# Mutations in a nanobody directed at a streptococcal bacteriocin immunity protein

The target is a bacteriocin immunity protein from Streptococcus: MAKLKWFSGGKERREEAIRIIEELLLDLQTNDSAASVKKTLTHYLNEFKTNGTSFPFLMNRMSLELTDTVLHSNVHFTPEQSEKLKELRKLMEIRIF

The starting nanobody, numbered sequentially like the target, is: EVKLVESGGGLVQPGGSLRLSCAASGFTSEILFMGWYRQTPGKQRDLVADILLFGGTRYGDSVKGRFTISRDNTKNTVYLQMNSLKPEDTAVYYCAAAELNSGGTLYWGQGTQVTVSS

Structure prediction before any mutation:
Amino acid sequence: MAKLKWFSGGKERREEAIRIIEELLLDLQTNDSAASVKKTLTHYLNEFKTNGTSFPFLMNRMSLELTDTVLHSNVHFTPEQSEKLKELRKLMEIRIF
Amino acid sequence: EVKLVESGGGLVQPGGSLRLSCAASGFTSEILFMGWYRQTPGKQRDLVADILLFGGTRYGDSVKGRFTISRDNTKNTVYLQMNSLKPEDTAVYYCAAAELNSGGTLYWGQGTQVTVSS
Repeated sequence: MAKLKWFSGGKERREEAIRIIEELLLDLQTNDSAASVKKTLTHYLNEFKTNGTSFPFLMNRMSLELTDTVLHSNVHFTPEQSEKLKELRKLMEIRIF
Repeated sequence: EVKLVESGGGLVQPGGSLRLSCAASGFTSEILFMGWYRQTPGKQRDLVADILLFGGTRYGDSVKGRFTISRDNTKNTVYLQMNSLKPEDTAVYYCAAAELNSGGTLYWGQGTQVTVSS
């Protein structure tokens, strides 16, 4: 049942990243500890929508900046929020088959 | 609690290879990053390689093309494959990690010595 969307070109992964980030930002509205995280995610949402750079390059830059943001804030993610971060990670993972 | 245990260090001749392992245990949330830093006497710890929140990797300039970091998600283990080793790679190599919800707490291993000598 699971299909190949995750292995398609960068456009499909970019669209999925946009969807996940939009959903995460909506969910984070109720998380008072996430102000800096929301700012970083909003920046990268715009980048994914407007920047023509390859998907792996943008994801690597987001990895760097969001990792730094989390390290320097007291954010606490709910299980649902953590699951969305895991879904973003999966867009970069190589799947066998 | 959280424990990082390095292994795989040793003495090797220039041009040789080593594979370092870092086994992690005791984490209670998702891993924010894991990676390798190295230190020579009298210097600060320098980034060698790490794997970040969304699977992105980062390499120090002096090791690009020679070292490869990888992660085995089923074991919470990261590896550093070090090829084409040079005397300048001689250092203590430390595993470092953080958790997603740890408030910025960094965990460090005890370090493993890598010596590249002709």

Every structure and binding outcome described here is computed rather than measured.

(1) The Phe54→Ser variant, altered in CDR2, is predicted to be a far worse binder than the running best, which at this point is the starting design. Phe54 rests against target Met59, Met62, Ser63, Leu66, Leu85, Leu88 and Arg89, and has a backbone hydrogen bond to Ser63. With serine, no reliable binding pose emerges. The ring probably supplies nonpolar packing on these helices that the starting design cannot spare.

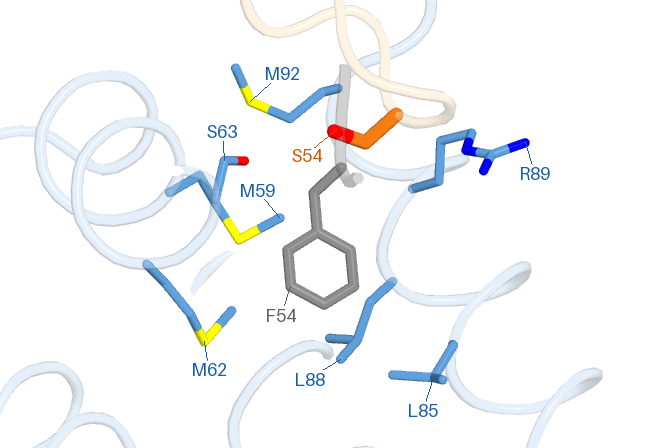
Phe54→Ser overlaid on the earlier pose, with the old side chain in gray, the new one in orange and target residues, including Met59, Ser63 and Leu85, in blue. Throughout, dashed lines are the polar contacts of just the one model drawn; the description keeps to bonds found in a majority of the models.

(2) The binder bearing Phe54→Lys is expected to engage the target far less tightly than the running best does. The aromatic ring is again removed, and the placement of the nanobody becomes uncertain. Lysine is long, but length appears to be no substitute here, perhaps because its charged tip would have to shed water among the target's methionines and leucines.

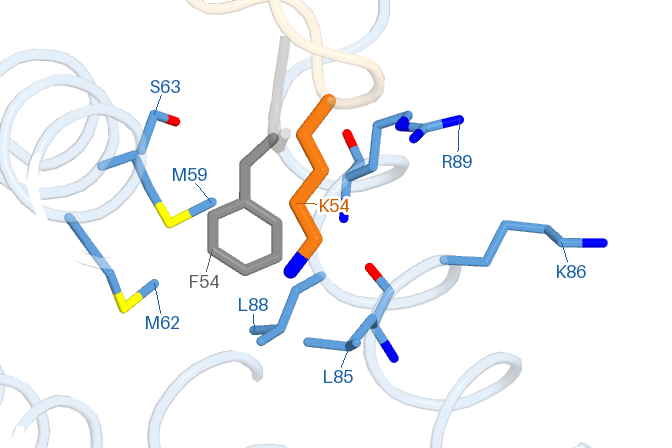
Phe54→Lys overlaid on the earlier pose, near target Met59, Met62, Leu85 and Arg89.

(3) With Leu100→Lys in place in CDR3, predicted binding is far weaker than for the running best. Leu100 lies against target Phe77, Ser82 and Leu85, where a loop meets a helix. The lysine variant has no dependable pose, plausibly because a charge is a poor match for this largely hydrophobic patch.

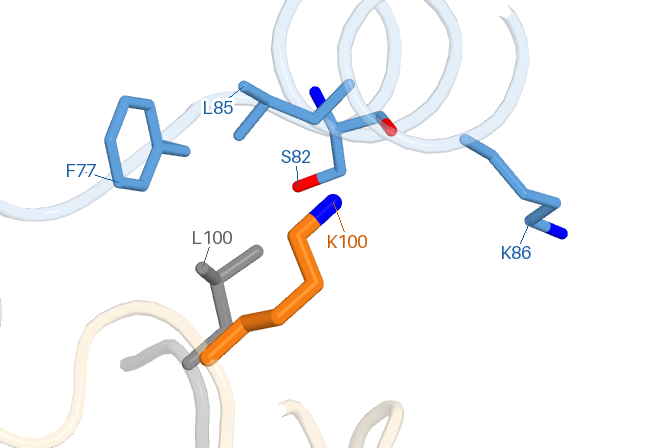
Leu100→Lys overlaid on the earlier pose, with target Phe77, Ser82, Leu85 and Lys86.

(4) The Leu100→Gln variant looks, in the prediction, like a much worse binder than the running best. It too lacks a well-defined pose. Since glutamine is neutral, charge alone is unlikely to explain the losses at this position. Both results suggest that target Phe77 and Leu85 need a nonpolar partner.

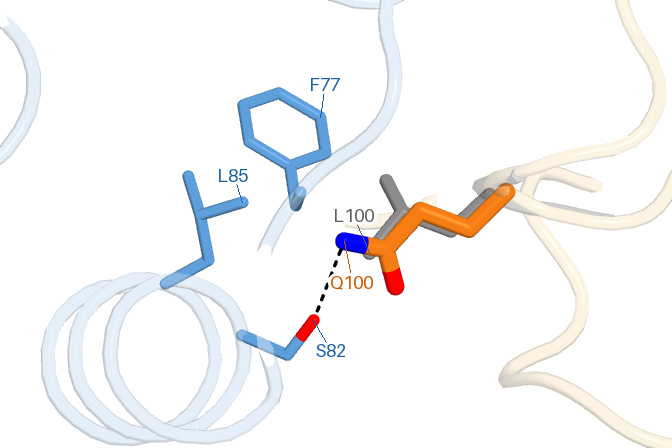
Leu100→Gln beside target Phe77, Ser82 and Leu85.

(5) The binder bearing Arg58→Leu in CDR2 is computed to engage the target about as tightly as the running best does. Arg58 packs against target Leu64, whereas leucine only grazes it. Neither that packing nor the positive charge seems decisive, and Arg58 is retained.

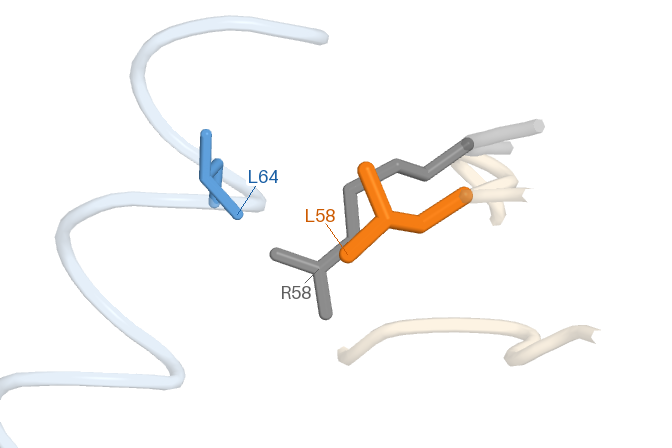
Arg58→Leu beside target Leu64.

(6) With Asn101→Gln in place in CDR3, modelled binding is far weaker than for the running best. Asn101 leans on target His76 and hydrogen-bonds to the backbone of Phe77. Glutamine keeps that bond and adds one to target Ser82, but gives up the His76 packing. In CDR2, binder Leu53 also loses its contact with target Leu66 and its backbone hydrogen bond to Thr67. The extra methylene may displace the nanobody enough to cost more than the new bond returns.

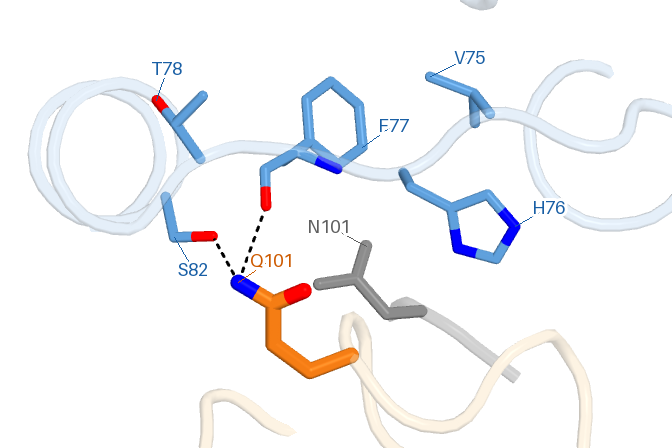
Asn101→Gln with target His76, Phe77 and Ser82.

(7) The Gly103→Arg variant, altered in CDR3, is predicted to be neither a better nor a worse binder than the running best. Glycine scarcely reaches Asn74 in the target loop, while arginine packs against it. The added contact may be too peripheral to repay the cost of ordering a flexible side chain, and Gly103 stays.

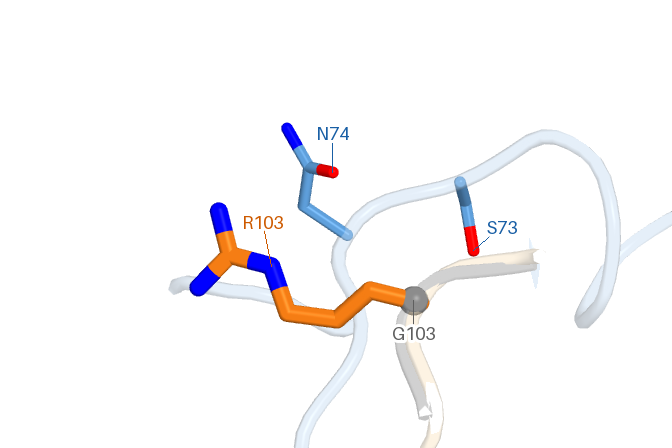
Gly103→Arg near target Ser73 and Asn74.

(8) The binder bearing Asn101→Gly is expected to hold the target much less tightly than the running best does. Glycine has no side chain to meet target His76 or to bond with the Phe77 backbone, and the complex is left poorly defined. Together with the glutamine result, this suggests that both the amide and its reach matter.

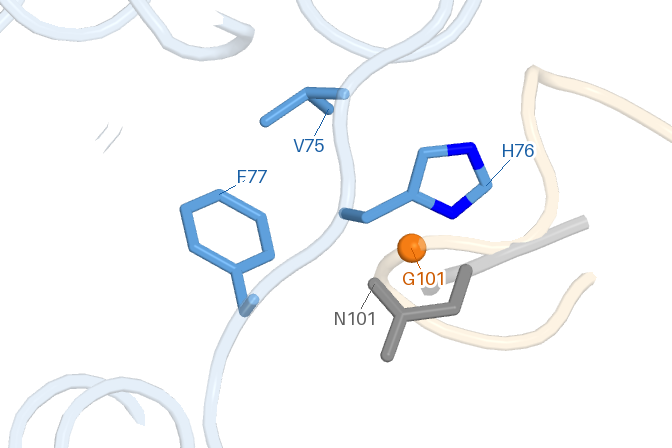
Asn101→Gly with target Val75, His76 and Phe77.

(9) With Leu53→Gln in place in CDR2, predicted binding is weaker than for the running best. Leu53 contacts target Leu66 and has a backbone hydrogen bond to Thr67, whereas Gln53 has one to target Arg89 instead. Binder Phe54 trades target Met59 and Met62 for Thr67 and Val70, and the salt bridge from binder Glu30 to target Arg89 disappears. The polar replacement seems to settle the loop in a less favorable position.

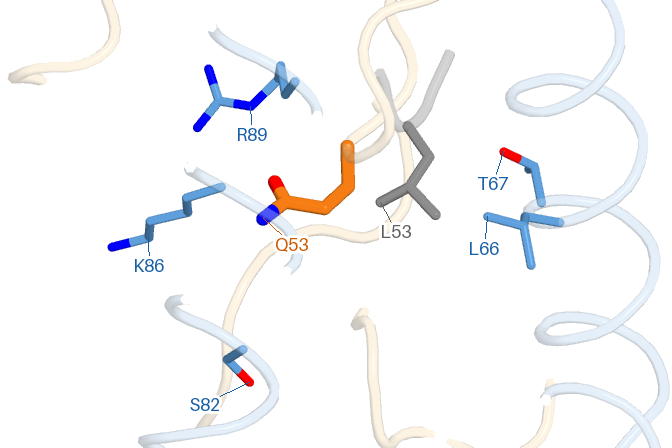
Leu53→Gln among target Leu66, Thr67, Lys86 and Arg89.

(10) The Gly104→Phe variant, altered in CDR3, looks like a far worse binder than the running best when modelled. Gly104 only brushes target Leu71. A ring might in principle pack on that leucine, but no credible pose results. There may be too little room, or the loop may need the backbone freedom of glycine; the contacts do not settle which.

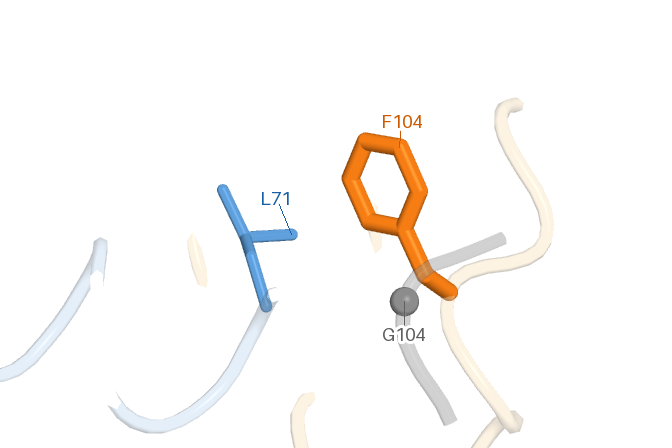
Gly104→Phe beside target Leu71.

(11) The binder bearing Leu52→Val in CDR2 is predicted to engage the target about as tightly as the running best does. Valine covers the same target residues as leucine, namely Ser63, Leu64 and Thr67, and binder Arg58 gains a salt bridge to target Asp68. The smaller hydrophobic side chain appears adequate in this setting, but the new ion pair brings no evident net benefit. The mutation is not carried forward.

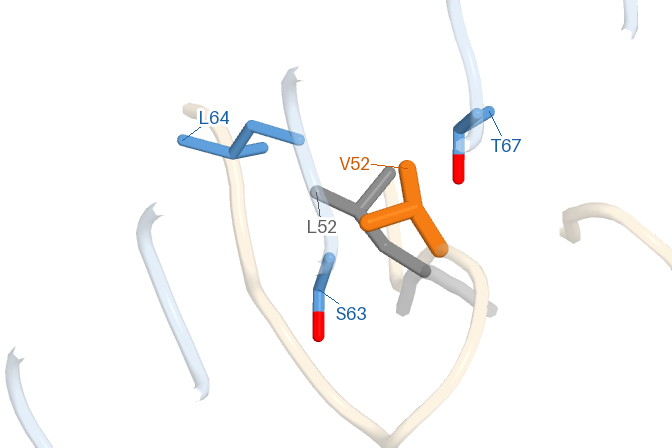
Leu52→Val against target Ser63, Leu64 and Thr67.

(12) With Leu52→Phe in place, computed binding is stronger than for the running best, and this variant takes over that role. Phe52 still sits on target Ser63, Leu64 and Thr67, but its neighbors rearrange. Binder Leu53 leaves target Leu66 for Lys86 and loses its backbone hydrogen bond to Thr67, while binder Phe54 gains packing on that threonine. Binder Glu30 loses its salt bridge to target Arg89 and comes near the like-charged Glu83. The broad ring may cover the helix well enough to outweigh these costs, although the contacts alone do not establish this.

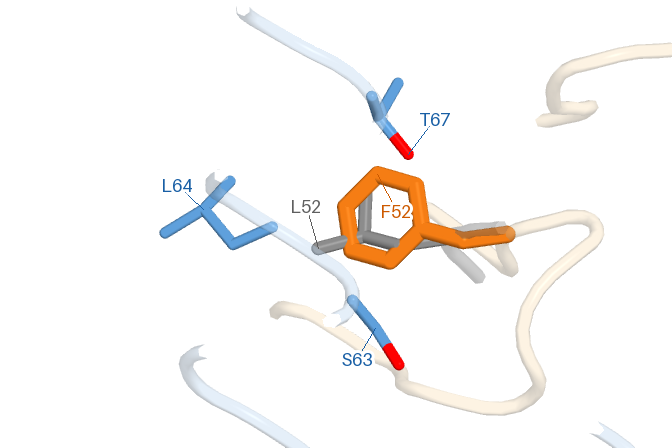
Leu52→Phe against target Ser63, Leu64 and Thr67.

(13) The Phe54→Thr variant, built on the Phe52 design, is predicted to be a better binder than the running best, and both mutations are carried forward. Before this change, Phe54 packs on target Ser63, Leu66, Thr67 and Leu85, with a backbone hydrogen bond to Ser63, and no longer reaches the methionines. Thr54 hydrogen-bonds to Ser63 and packs on Leu85 and Leu88. Binder Leu53 moves from target Lys86 to Leu85, and binder framework residue Asn73 switches its hydrogen bond from target Arg89 to Glu93. With a hydroxyl and a methyl group, threonine plausibly suits this mixed surface. Serine and lysine were tried only alongside Leu52, so their different outcomes may reflect the background as well as the side chain.

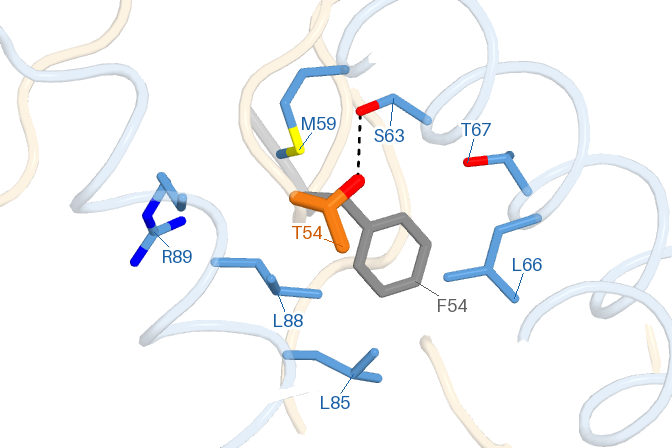
Phe54→Thr among target Ser63, Leu66, Thr67, Leu85 and Leu88.

(14) The binder bearing the reversion Phe52→Leu is expected to engage the target far less tightly than the running best does. Without the ring on target Ser63, Leu64 and Thr67, the nanobody cannot be placed reliably. This variant differs from the starting design only by Thr54, so the benefit of threonine appears to depend on Phe52. Leucine at position 52 supports a defined interface alongside Phe54, but not alongside Thr54.

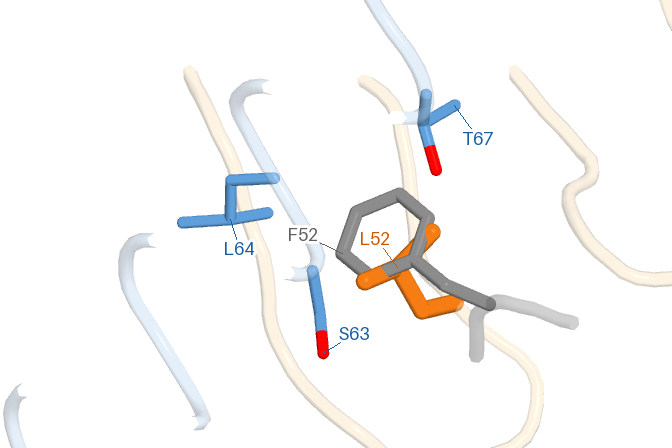
Phe52→Leu against target Ser63, Leu64 and Thr67.

(15) With Asn101→Tyr in place, modelled binding is much weaker than for the running best. Asn101 still contacts target His76 and bonds to the Phe77 backbone in the running best, whereas the tyrosine variant yields no trustworthy pose. A bulky ring probably cannot reproduce the short amide's fit against the target loop.

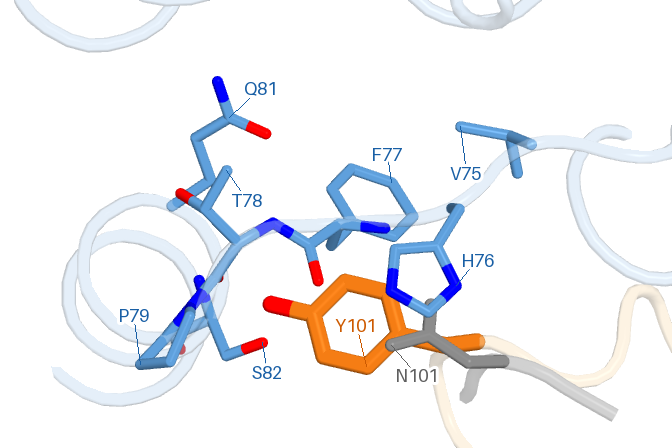
Asn101→Tyr overlaid on the earlier pose, near target His76, Phe77, Thr78 and Ser82.

(16) The Phe52→Ile variant looks, by computation, like a far worse binder than the running best. No convincing arrangement replaces the packing of Phe52 on target Ser63, Leu64 and Thr67. As with leucine, hydrophobicity alone seems insufficient once position 54 is threonine, which points to the size or flat face of the ring.

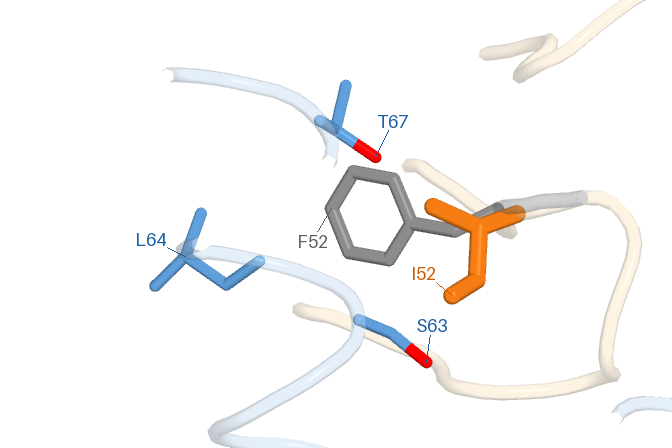
Phe52→Ile overlaid on the earlier pose, with target Ser63, Leu64 and Thr67.

(17) The binder bearing Leu53→His is predicted to hold the target far less tightly than the running best does. Leu53 rests on target Leu85, which binder Thr54 and Leu100 also contact, and with histidine the pose becomes uncertain. The polar, rigid imidazole may disrupt this nonpolar cluster, in keeping with the earlier loss on introducing glutamine.

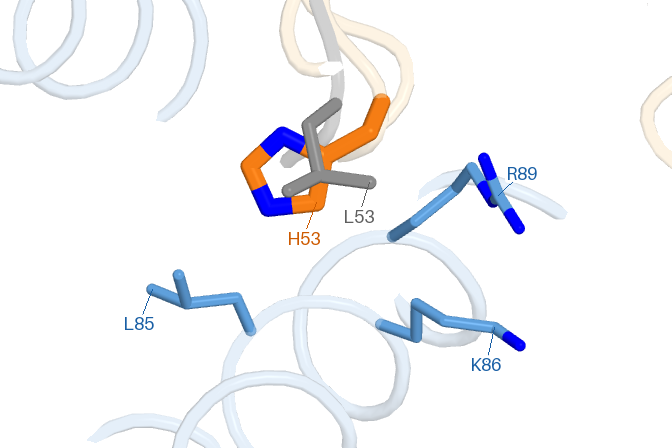
Leu53→His overlaid on the earlier pose, with target Leu85, Lys86 and Arg89.

The best design overall is variant 13, which carries Leu52→Phe and Phe54→Thr. It is predicted to bind far better than the starting design, and its interface is modelled with confidence.

Its sequence is: EVKLVESGGGLVQPGGSLRLSCAASGFTSEILFMGWYRQTPGKQRDLVADIFLTGGTRYGDSVKGRFTISRDNTKNTVYLQMNSLKPEDTAVYYCAAAELNSGGTLYWGQGTQVTVSS

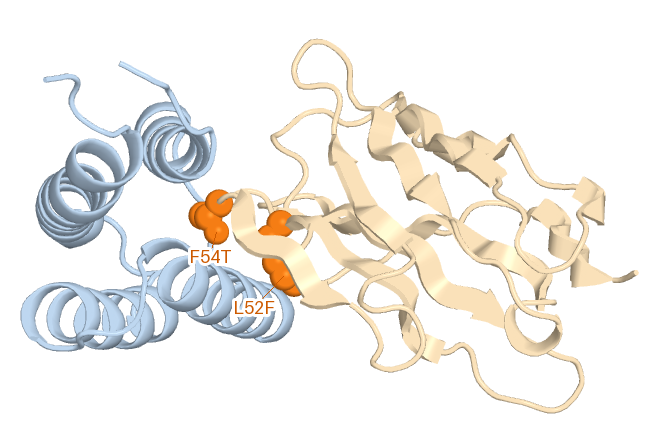
The whole final complex, with the target in pale blue, the binder in pale orange and the side chains introduced by Leu52→Phe and Phe54→Thr as orange spheres.

The predictions favor a binder that covers the target's helices with CDR2 and holds the adjoining loop with CDR3. In CDR2, the preferred combination is phenylalanine at 52 over target Ser63, Leu64 and Thr67, leucine at 53 on target Leu85, and threonine at 54, bonding to target Ser63 while touching Leu85 and Leu88. Positions 52 and 54 are best chosen together, since every variant lacking phenylalanine at both fares much worse.

In CDR3, the predictions favor a nonpolar leucine at 100 against target Phe77 and Leu85, the short amide of asparagine at 101 for the Phe77 backbone, and glycine over a bulky ring at 104. In CDR1, Leu32 and Phe33 cover target Thr67 and Leu71, and Glu30 pairs with target Lys86, although no variant tests their importance.

The changes to avoid, according to the predictions, are polar or charged replacements for binder Leu53 and Leu100, lengthening, enlarging or removing the side chain of Asn101, and leucine or isoleucine at 52 alongside Thr54. The mutations tried at binder positions 58 and 103 make little predicted difference, and an added contact does not by itself signal a better design.